A phenylalanine on the edge of a β-sheet is the landmark of this site on a PAS domain-containing protein from Legionella pneumophila. The starting design, a 65-residue minibinder, laid its second strand along that edge and rested its first helix on the neighboring hydrophobic side chains. All structures and outcomes described here were computed, and none was measured.

Target sequence: MRDPEISLLDHLPGYIGWKDLNRHYVGANKALLELKGFRHVEELAGKTDEELSPWAIEENKLFQQQDFHVINGEKVATVHFNAKTSEVFLLEKCSLTDQNNQVTGLIYHYHIPARLKQVAVIKSL

Starting binder: MKHKKLVVDLVYVDDKRVRGTIIIENDDLDEMDDEEKEELVQEAHDFLVELTGLSWEIISMRVLN

This is the structural model for those sequences.
Amino acid sequence: MRDPEISLLDHLPGYIGWKDLNRHYVGANKALLELKGFRHVEELAGKTDEELSPWAIEENKLFQQQDFHVINGEKVATVHFNAKTSEVFLLEKCSLTDQNNQVTGLIYHYHIPARLKQVAVIKSL
Amino acid sequence: MKHKKLVVDLVYVDDKRVRGTIIIENDDLDEMDDEEKEELVQEAHDFLVELTGLSWEIISMRVLN
């Protein structure tokens, strides 16, 4: 049913999404679809973060800036730390390129790390 | 307006094309002094270093809601 290569991404930990040069979603792994409340990629495809979450104005501005940097050949890593819960998330963004090394979009992966291990490391600092 | 996020922008010390970001979500940010915020930033910075294996220079800090 799904492309076999896309189905492999469902076995990776974390949330994976990818967008074209206009920041329209092209795809996502199952975990990201479920996080966003979707059952099928067609509910996500063709939309931007601003269309999916119009209320998240400041967060969307941050993502626009990061996506712009990545499309221009930079790499982005983000650590999201919730000090109240001691949860830590890692978000990484990379450009997608064609066979001529031309940027065609971007892919991101964010990771909900093992809570007990991450919490212990944070608290010891 | 109540601020809930402290956002820190960083660059890799040896290549400014490699960017880092720290987002610290905390409902009590407006009640924290600079020393408390610096401790949170240092903890998150050390985590970024550990996860990436890179050294990071802070270039800006701002608060958001």

Backbone hydrogen bonds joined binder residues 17 to 25 to the target stretch from Lys75 to Ala83, which includes that phenylalanine, Phe81. Each variant was made from, and compared with, the best design so far, the incumbent.

## Variant 1: I22M/I24N/F47S

The thing to know about I22M/I24N/F47S is that it weakened the predicted interaction. In the incumbent, binder Ile24 lay against target Phe81, Ile22 grazed target Val79, and Phe47 on the helix covered target Val79 and Val88. The variant could not be placed reliably on the target, so its contacts are unknown. Making hydrophobic side chains polar plausibly hurt, but no single change can be blamed.

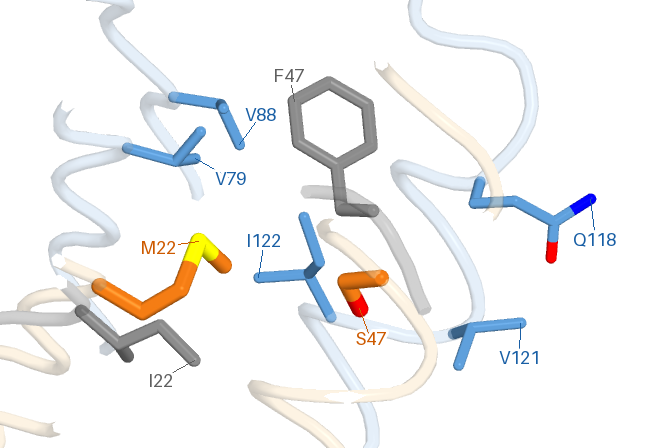
F47S and I22M, with old side chains in gray, new ones in orange, and target residues including Val79 and Val88 in blue. Here and below, any dashes link polar atoms that lie close in one sampled model; the description keeps to bonds found in a majority of the models.

## Variant 2: I24K

I24K left the design a weaker binder in the prediction. Ile24, on the second strand, had rested on target Phe81, and with lysine there no trustworthy binding arrangement emerged. A charge may be unwelcome beside that ring, or it may have unsettled the binder's own fold.

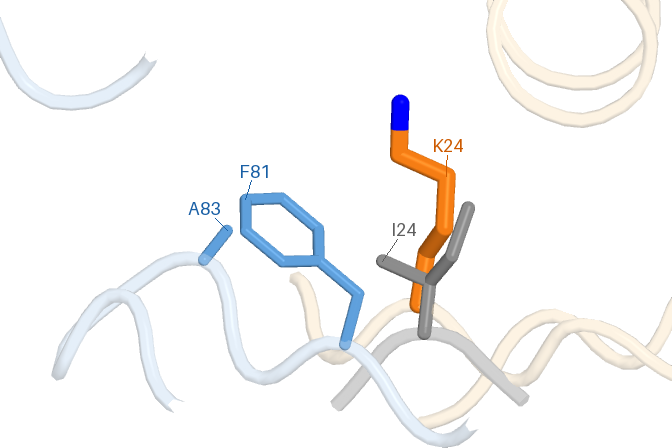
I24K beside target Phe81 and Ala83.

## Variant 3: F47M

Once the binder acquired F47M, the modelled complex was about as stable as before. Methionine kept the contact with target Val88 and traded Val79 for Phe81 and Leu116, while binder Leu51 came off target Leu90. A flexible hydrophobic chain could apparently stand in for the ring, but with no gain, Phe47 stayed.

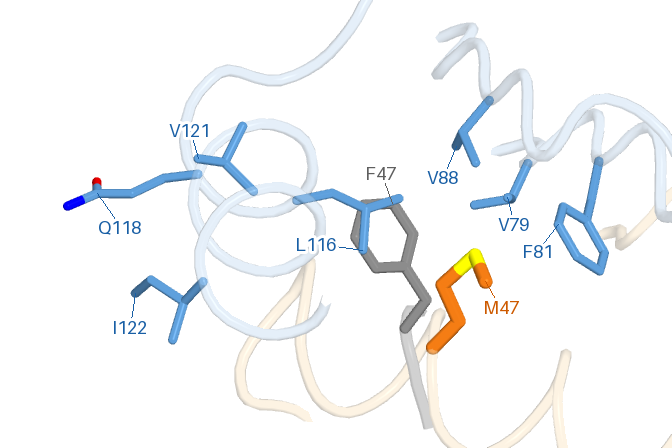
F47M among target residues including Val79, Phe81, Val88 and Leu116.

## Variant 4: R62L

With R62L, the binder was expected to hold the target less avidly. Arg62, on the third strand, had only brushed target Leu62 and Gln65, and the variant's placement was too uncertain to read. So faint a contact does not explain the loss.

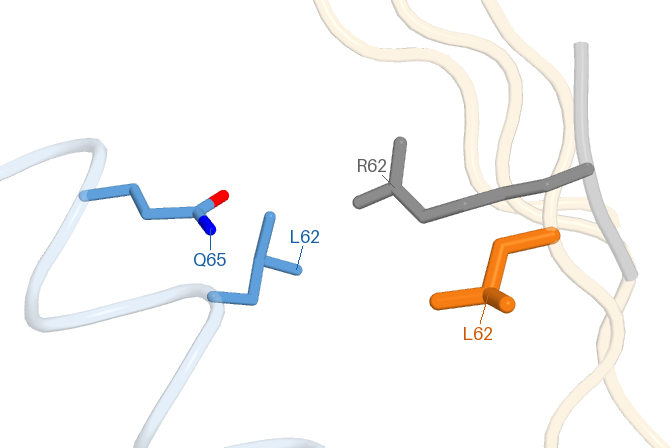
R62L near target Leu62 and Gln65.

## Variant 5: L40Y

The main point about L40Y is that it left the predicted interaction much as it was. On the helix, Leu40 had hardly reached target Ala83, whereas tyrosine lay against both Ala83 and Phe81. The extra contact brought no clear benefit, and the starting design remained the incumbent.

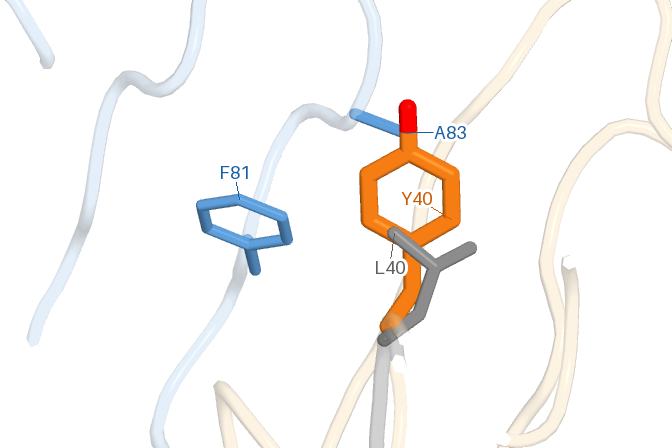
L40Y with target Phe81 and Ala83.

## Variant 6: E43I

E43I made the design a far stronger predicted binder. Glu43, also on the helix, had skimmed target Phe81 and Leu125, and isoleucine settled against both. Binder Leu40 also closed onto target Ala83. The likely reason is that a carboxylate is costly to shield from water beside nonpolar groups, while isoleucine benefits from being buried there. This variant became the incumbent.

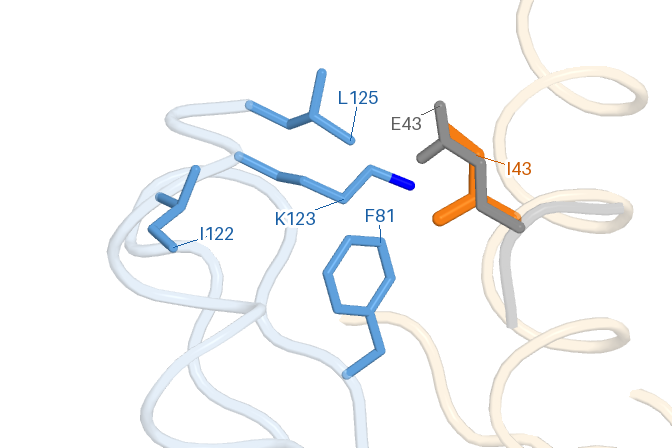
E43I with target Phe81, Ile122, Lys123 and Leu125.

## Variant 7: V18L

When the binder took on V18L, the computed complex became far less stable. Both side chains, near the start of the second strand, made only glancing contact with target Lys75, so the contacts offer no explanation. One possibility is that β-branched valine held the pairing strand in shape better. Val18 was kept.

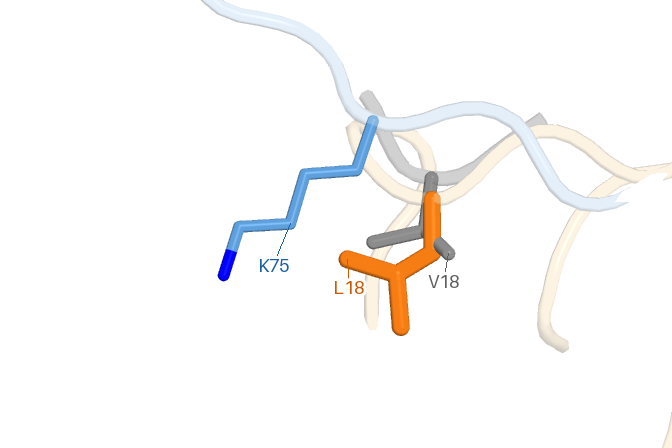
V18L next to target Lys75.

## Variant 8: R19H

With R19H, the binder was predicted to grip the target more avidly. On the second strand, Arg19 had formed a hydrogen bond to target His69 and a salt bridge to target Glu74. Histidine hydrogen-bonded to both, still lay against them, and preserved the backbone pairing with target Lys75 and Ala77. A compact polar ring may suit this spot because it gives up less freedom on binding than a long arginine does. R19H joined E43I in the incumbent.

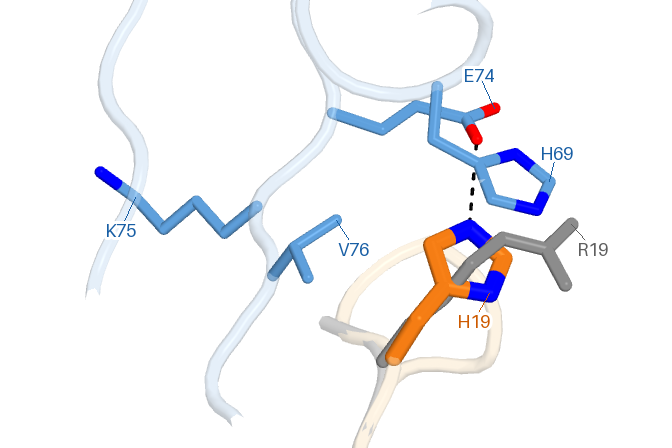
R19H with target His69, Glu74, Lys75 and Val76.

## Variant 9: R17K/I23V/F47Y

The upshot of R17K/I23V/F47Y was an essentially unchanged predicted interaction. Lys17, in a binder loop, reproduced arginine's contacts with target Glu74 and Lys75. The shorter Val23 kept its backbone pairing and its contact with target His80, but no longer reached Leu62 or Thr78. Tyr47 lacked phenylalanine's contact with target Leu116, and binder Asp28 lost a salt bridge to target Lys84. The set was tolerated, perhaps because the strand pairing survived, but it was not carried forward.

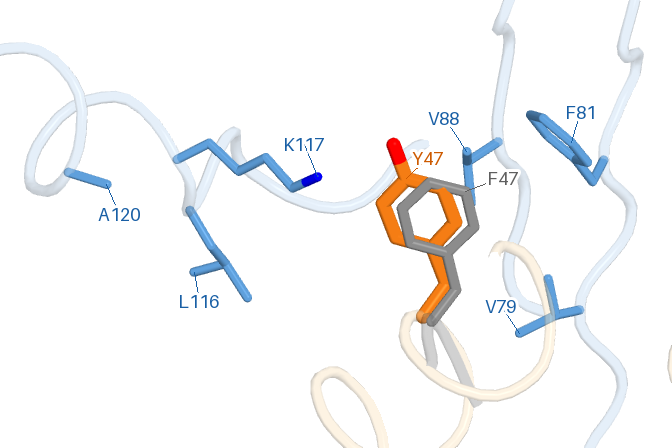
F47Y with target residues including Val79, Phe81, Val88 and Leu116.

## Variant 10: L64M

L64M left the design an about equally good binder in the model. Leu64, on the third strand, touched target Glu58, and methionine extended to Glu59 as well. A nonpolar chain probably gains little from lying along charged surface residues. The incumbent stood.

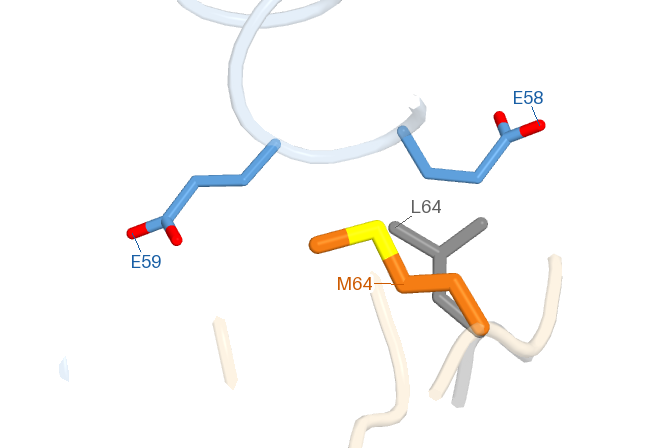
L64M beside target Glu58 and Glu59.

## Variant 11: R17V

After the binder acquired R17V, the predicted complex was far less stable. Arg17 had lain along target Glu74 and made a backbone hydrogen bond with target Lys75, but valine scarcely met either. Elsewhere, binder Ile23, Ile24 and Asp28 lost their holds on target Leu62, Phe81 and Lys84, respectively, and new contacts with target Phe81 and Leu125 did not compensate. A short, branched residue may have distorted this loop, besides removing a positive charge near the target's glutamate.

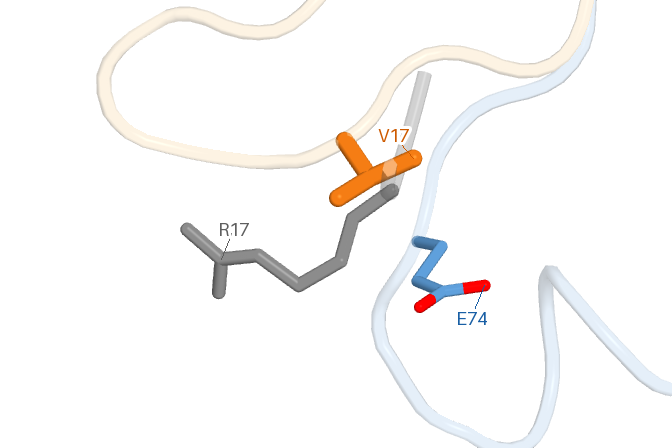
R17V next to target Glu74.

## Variant 12: F47Y

With F47Y alone, the binder was expected to bind much as before. Tyrosine stayed on target Phe81, Val88 and Leu116 but left Val79, and the salt bridge from binder Asp28 to target Lys84 disappeared. The patch seemed to accept the added hydroxyl without rewarding it, and the change was dropped.

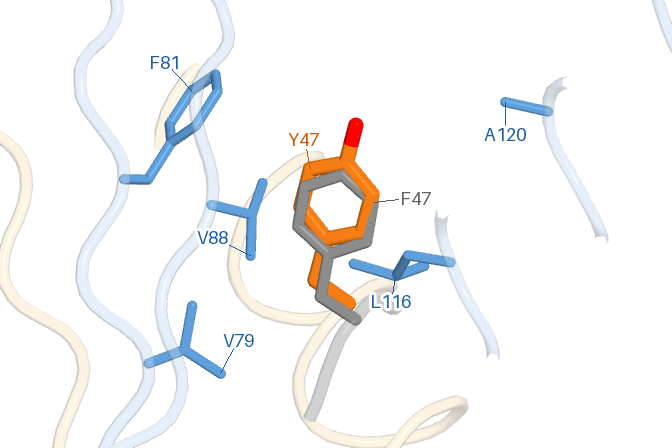
F47Y with target Val79, Phe81, Val88, Leu116 and Ala120.

## Variant 13: R17K

The thing to know about R17K is that it made little difference to the computed interaction. Like arginine, lysine rested on target Glu74 and kept the backbone bond to target Lys75. Set beside the valine result, this suggests that a long, positive side chain suits the loop, with no special need for a guanidinium group. Arg17 remained.

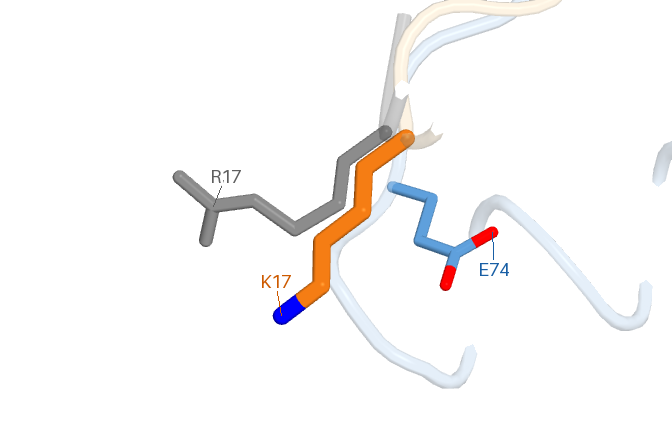
R17K next to target Glu74.

## Variant 14: H19Y

H19Y left the design a far weaker predicted binder. Tyrosine still touched target His69 and Glu74 and kept its backbone pairing, but it hydrogen-bonded to neither side chain. Binder Arg17 also lost its backbone bond to target Lys75. Since arginine and histidine both made polar links here, simply filling the space was probably not enough, and the larger ring may have pried the adjacent loop away.

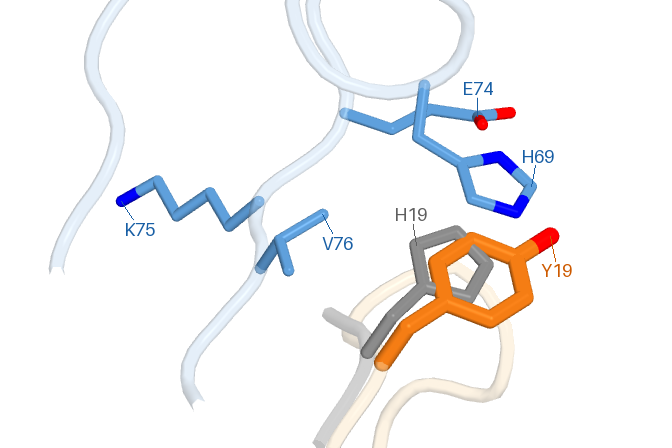
H19Y with target His69, Glu74, Lys75 and Val76.

## Variant 15: L48F

Given L48F, the modelled complex was roughly as stable as the incumbent's. From the helix, Leu48 touched target Val79, and phenylalanine added Ala77. Other contacts were reshuffled: for instance, binder Ile22 replaced Ile24 on target Phe81, and binder Asp27 replaced Asp28 opposite target Lys84. The added bulk seemed to rearrange the interface without improving it, and Leu48 was retained.

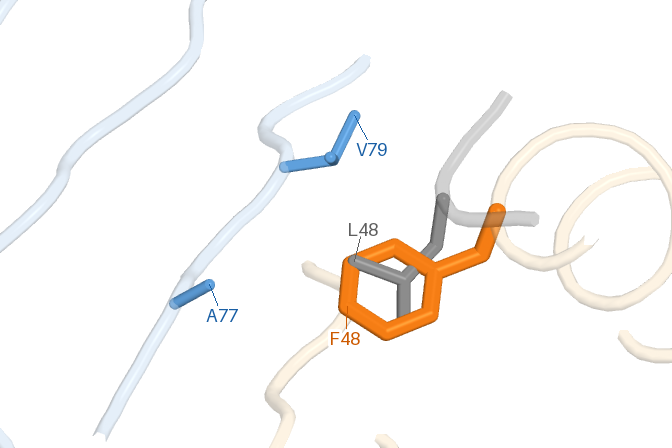
L48F beside target Ala77 and Val79.

## Variant 16: I22L/N26D/L64M

With I22L/N26D/L64M, the binder was predicted to bind more avidly. At the end of the second strand, Asn26 had touched only target Ala83, whereas aspartate also reached Lys84 and formed a salt bridge with it. Binder Asp28 drew against the same lysine. Leu22, like isoleucine, merely grazed target Val79, Met64 added target Glu59 to Glu58, and binder Ile24 came off target Phe81.

The new charge pair is a tempting explanation, especially as L64M alone had been neutral. However, neither N26D nor I22L was tried alone, so the credit belongs to the combination. All three changes entered the incumbent.

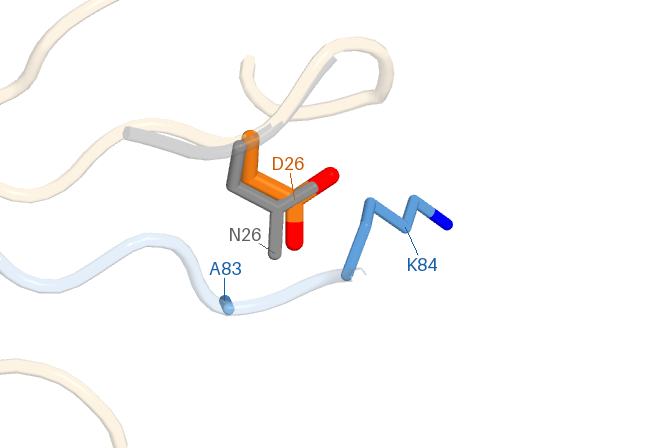
N26D with target Ala83 and Lys84.

## Variant 17: D26Q

What matters about D26Q is that it left the predicted interaction about the same. Glutamine kept the contact with target Ala83, but neither it nor binder Asp28 engaged target Lys84, and binder His19 sat less closely on target Glu74. Meanwhile, binder Ile24 returned to target Phe81, and binder Glu25 leaned on target His80 and hydrogen-bonded to Asn82. Either these gains compensated or the salt bridges were worth little. Asp26 stayed.

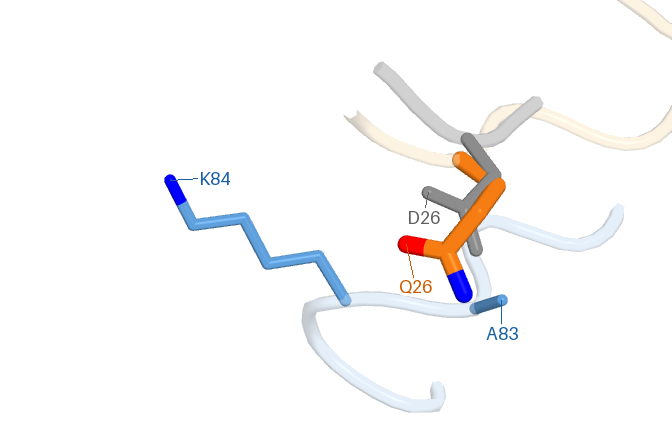
D26Q with target Ala83 and Lys84.

## Variant 18: F47Y

F47Y, made in the updated incumbent, left it an about equally good predicted binder. Tyrosine kept phenylalanine's contacts with target Val79, Phe81 and Val88 and added Leu116, while binder Glu50 gained a backbone hydrogen bond to target Arg115. Again the two rings appeared interchangeable, and the change was not adopted.

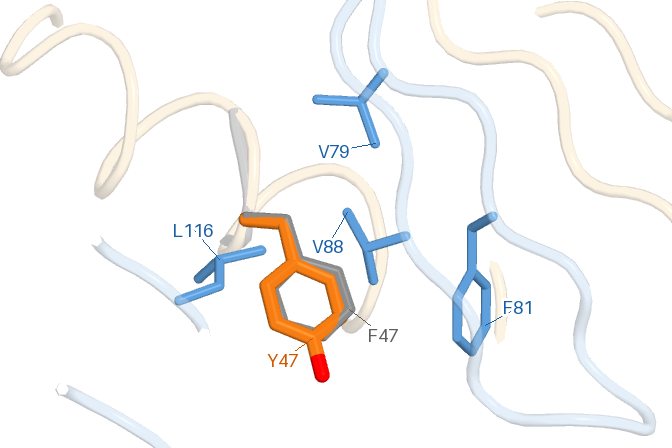
F47Y with target Val79, Phe81, Val88 and Leu116.

## The resulting design

The best design overall was variant 16, carrying R19H/I22L/N26D/E43I/L64M. It was predicted to bind far better than the starting design, and its interface was modelled with confidence.

Final binder: MKHKKLVVDLVYVDDKRVHGTLIIEDDDLDEMDDEEKEELVQIAHDFLVELTGLSWEIISMRVMN

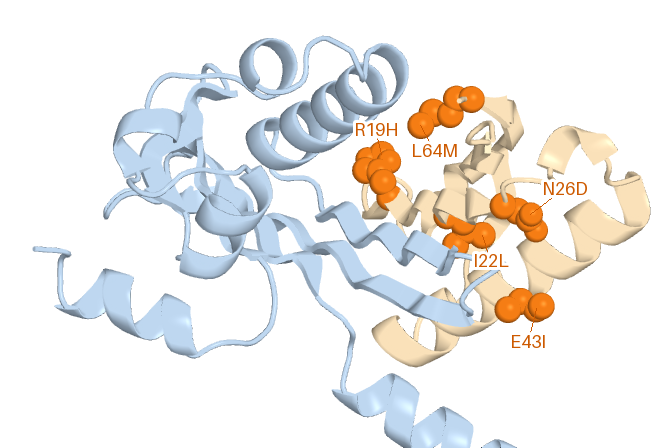
The whole final complex, with the target in pale blue, the binder in pale orange, and side chains that differ from the start as orange spheres.

## What this target wants

The predictions favored a binder that extends the target's sheet, with positions 17, 19, 21, 23 and 25 bonding to the backbone from target Lys75 to Ala83. The end near target Glu74 was particularly selective. There the binder did best with arginine or lysine at 17, valine at 18, and a histidine at 19 that hydrogen-bonded to target His69 and Glu74.

They also favored hydrophobic cover from the helix over target Val79, Phe81 and Val88. Isoleucine at binder position 43, against target Phe81, gave the largest gain from a single change. Position 47 accepted phenylalanine, tyrosine or methionine, and extra aromatic bulk at 40 or 48 brought no clear benefit. Binder Asp26 and Asp28 paired with target Lys84 in the best design, although a variant without those salt bridges did about as well.

The changes to avoid, according to the predictions, were valine at binder position 17, leucine at 18, tyrosine at 19, leucine in place of Arg62, and the combination I22M/I24N/F47S. Charged side chains near target Phe81 were also disfavored, with both lysine at 24 and glutamate at 43 faring worse than isoleucine.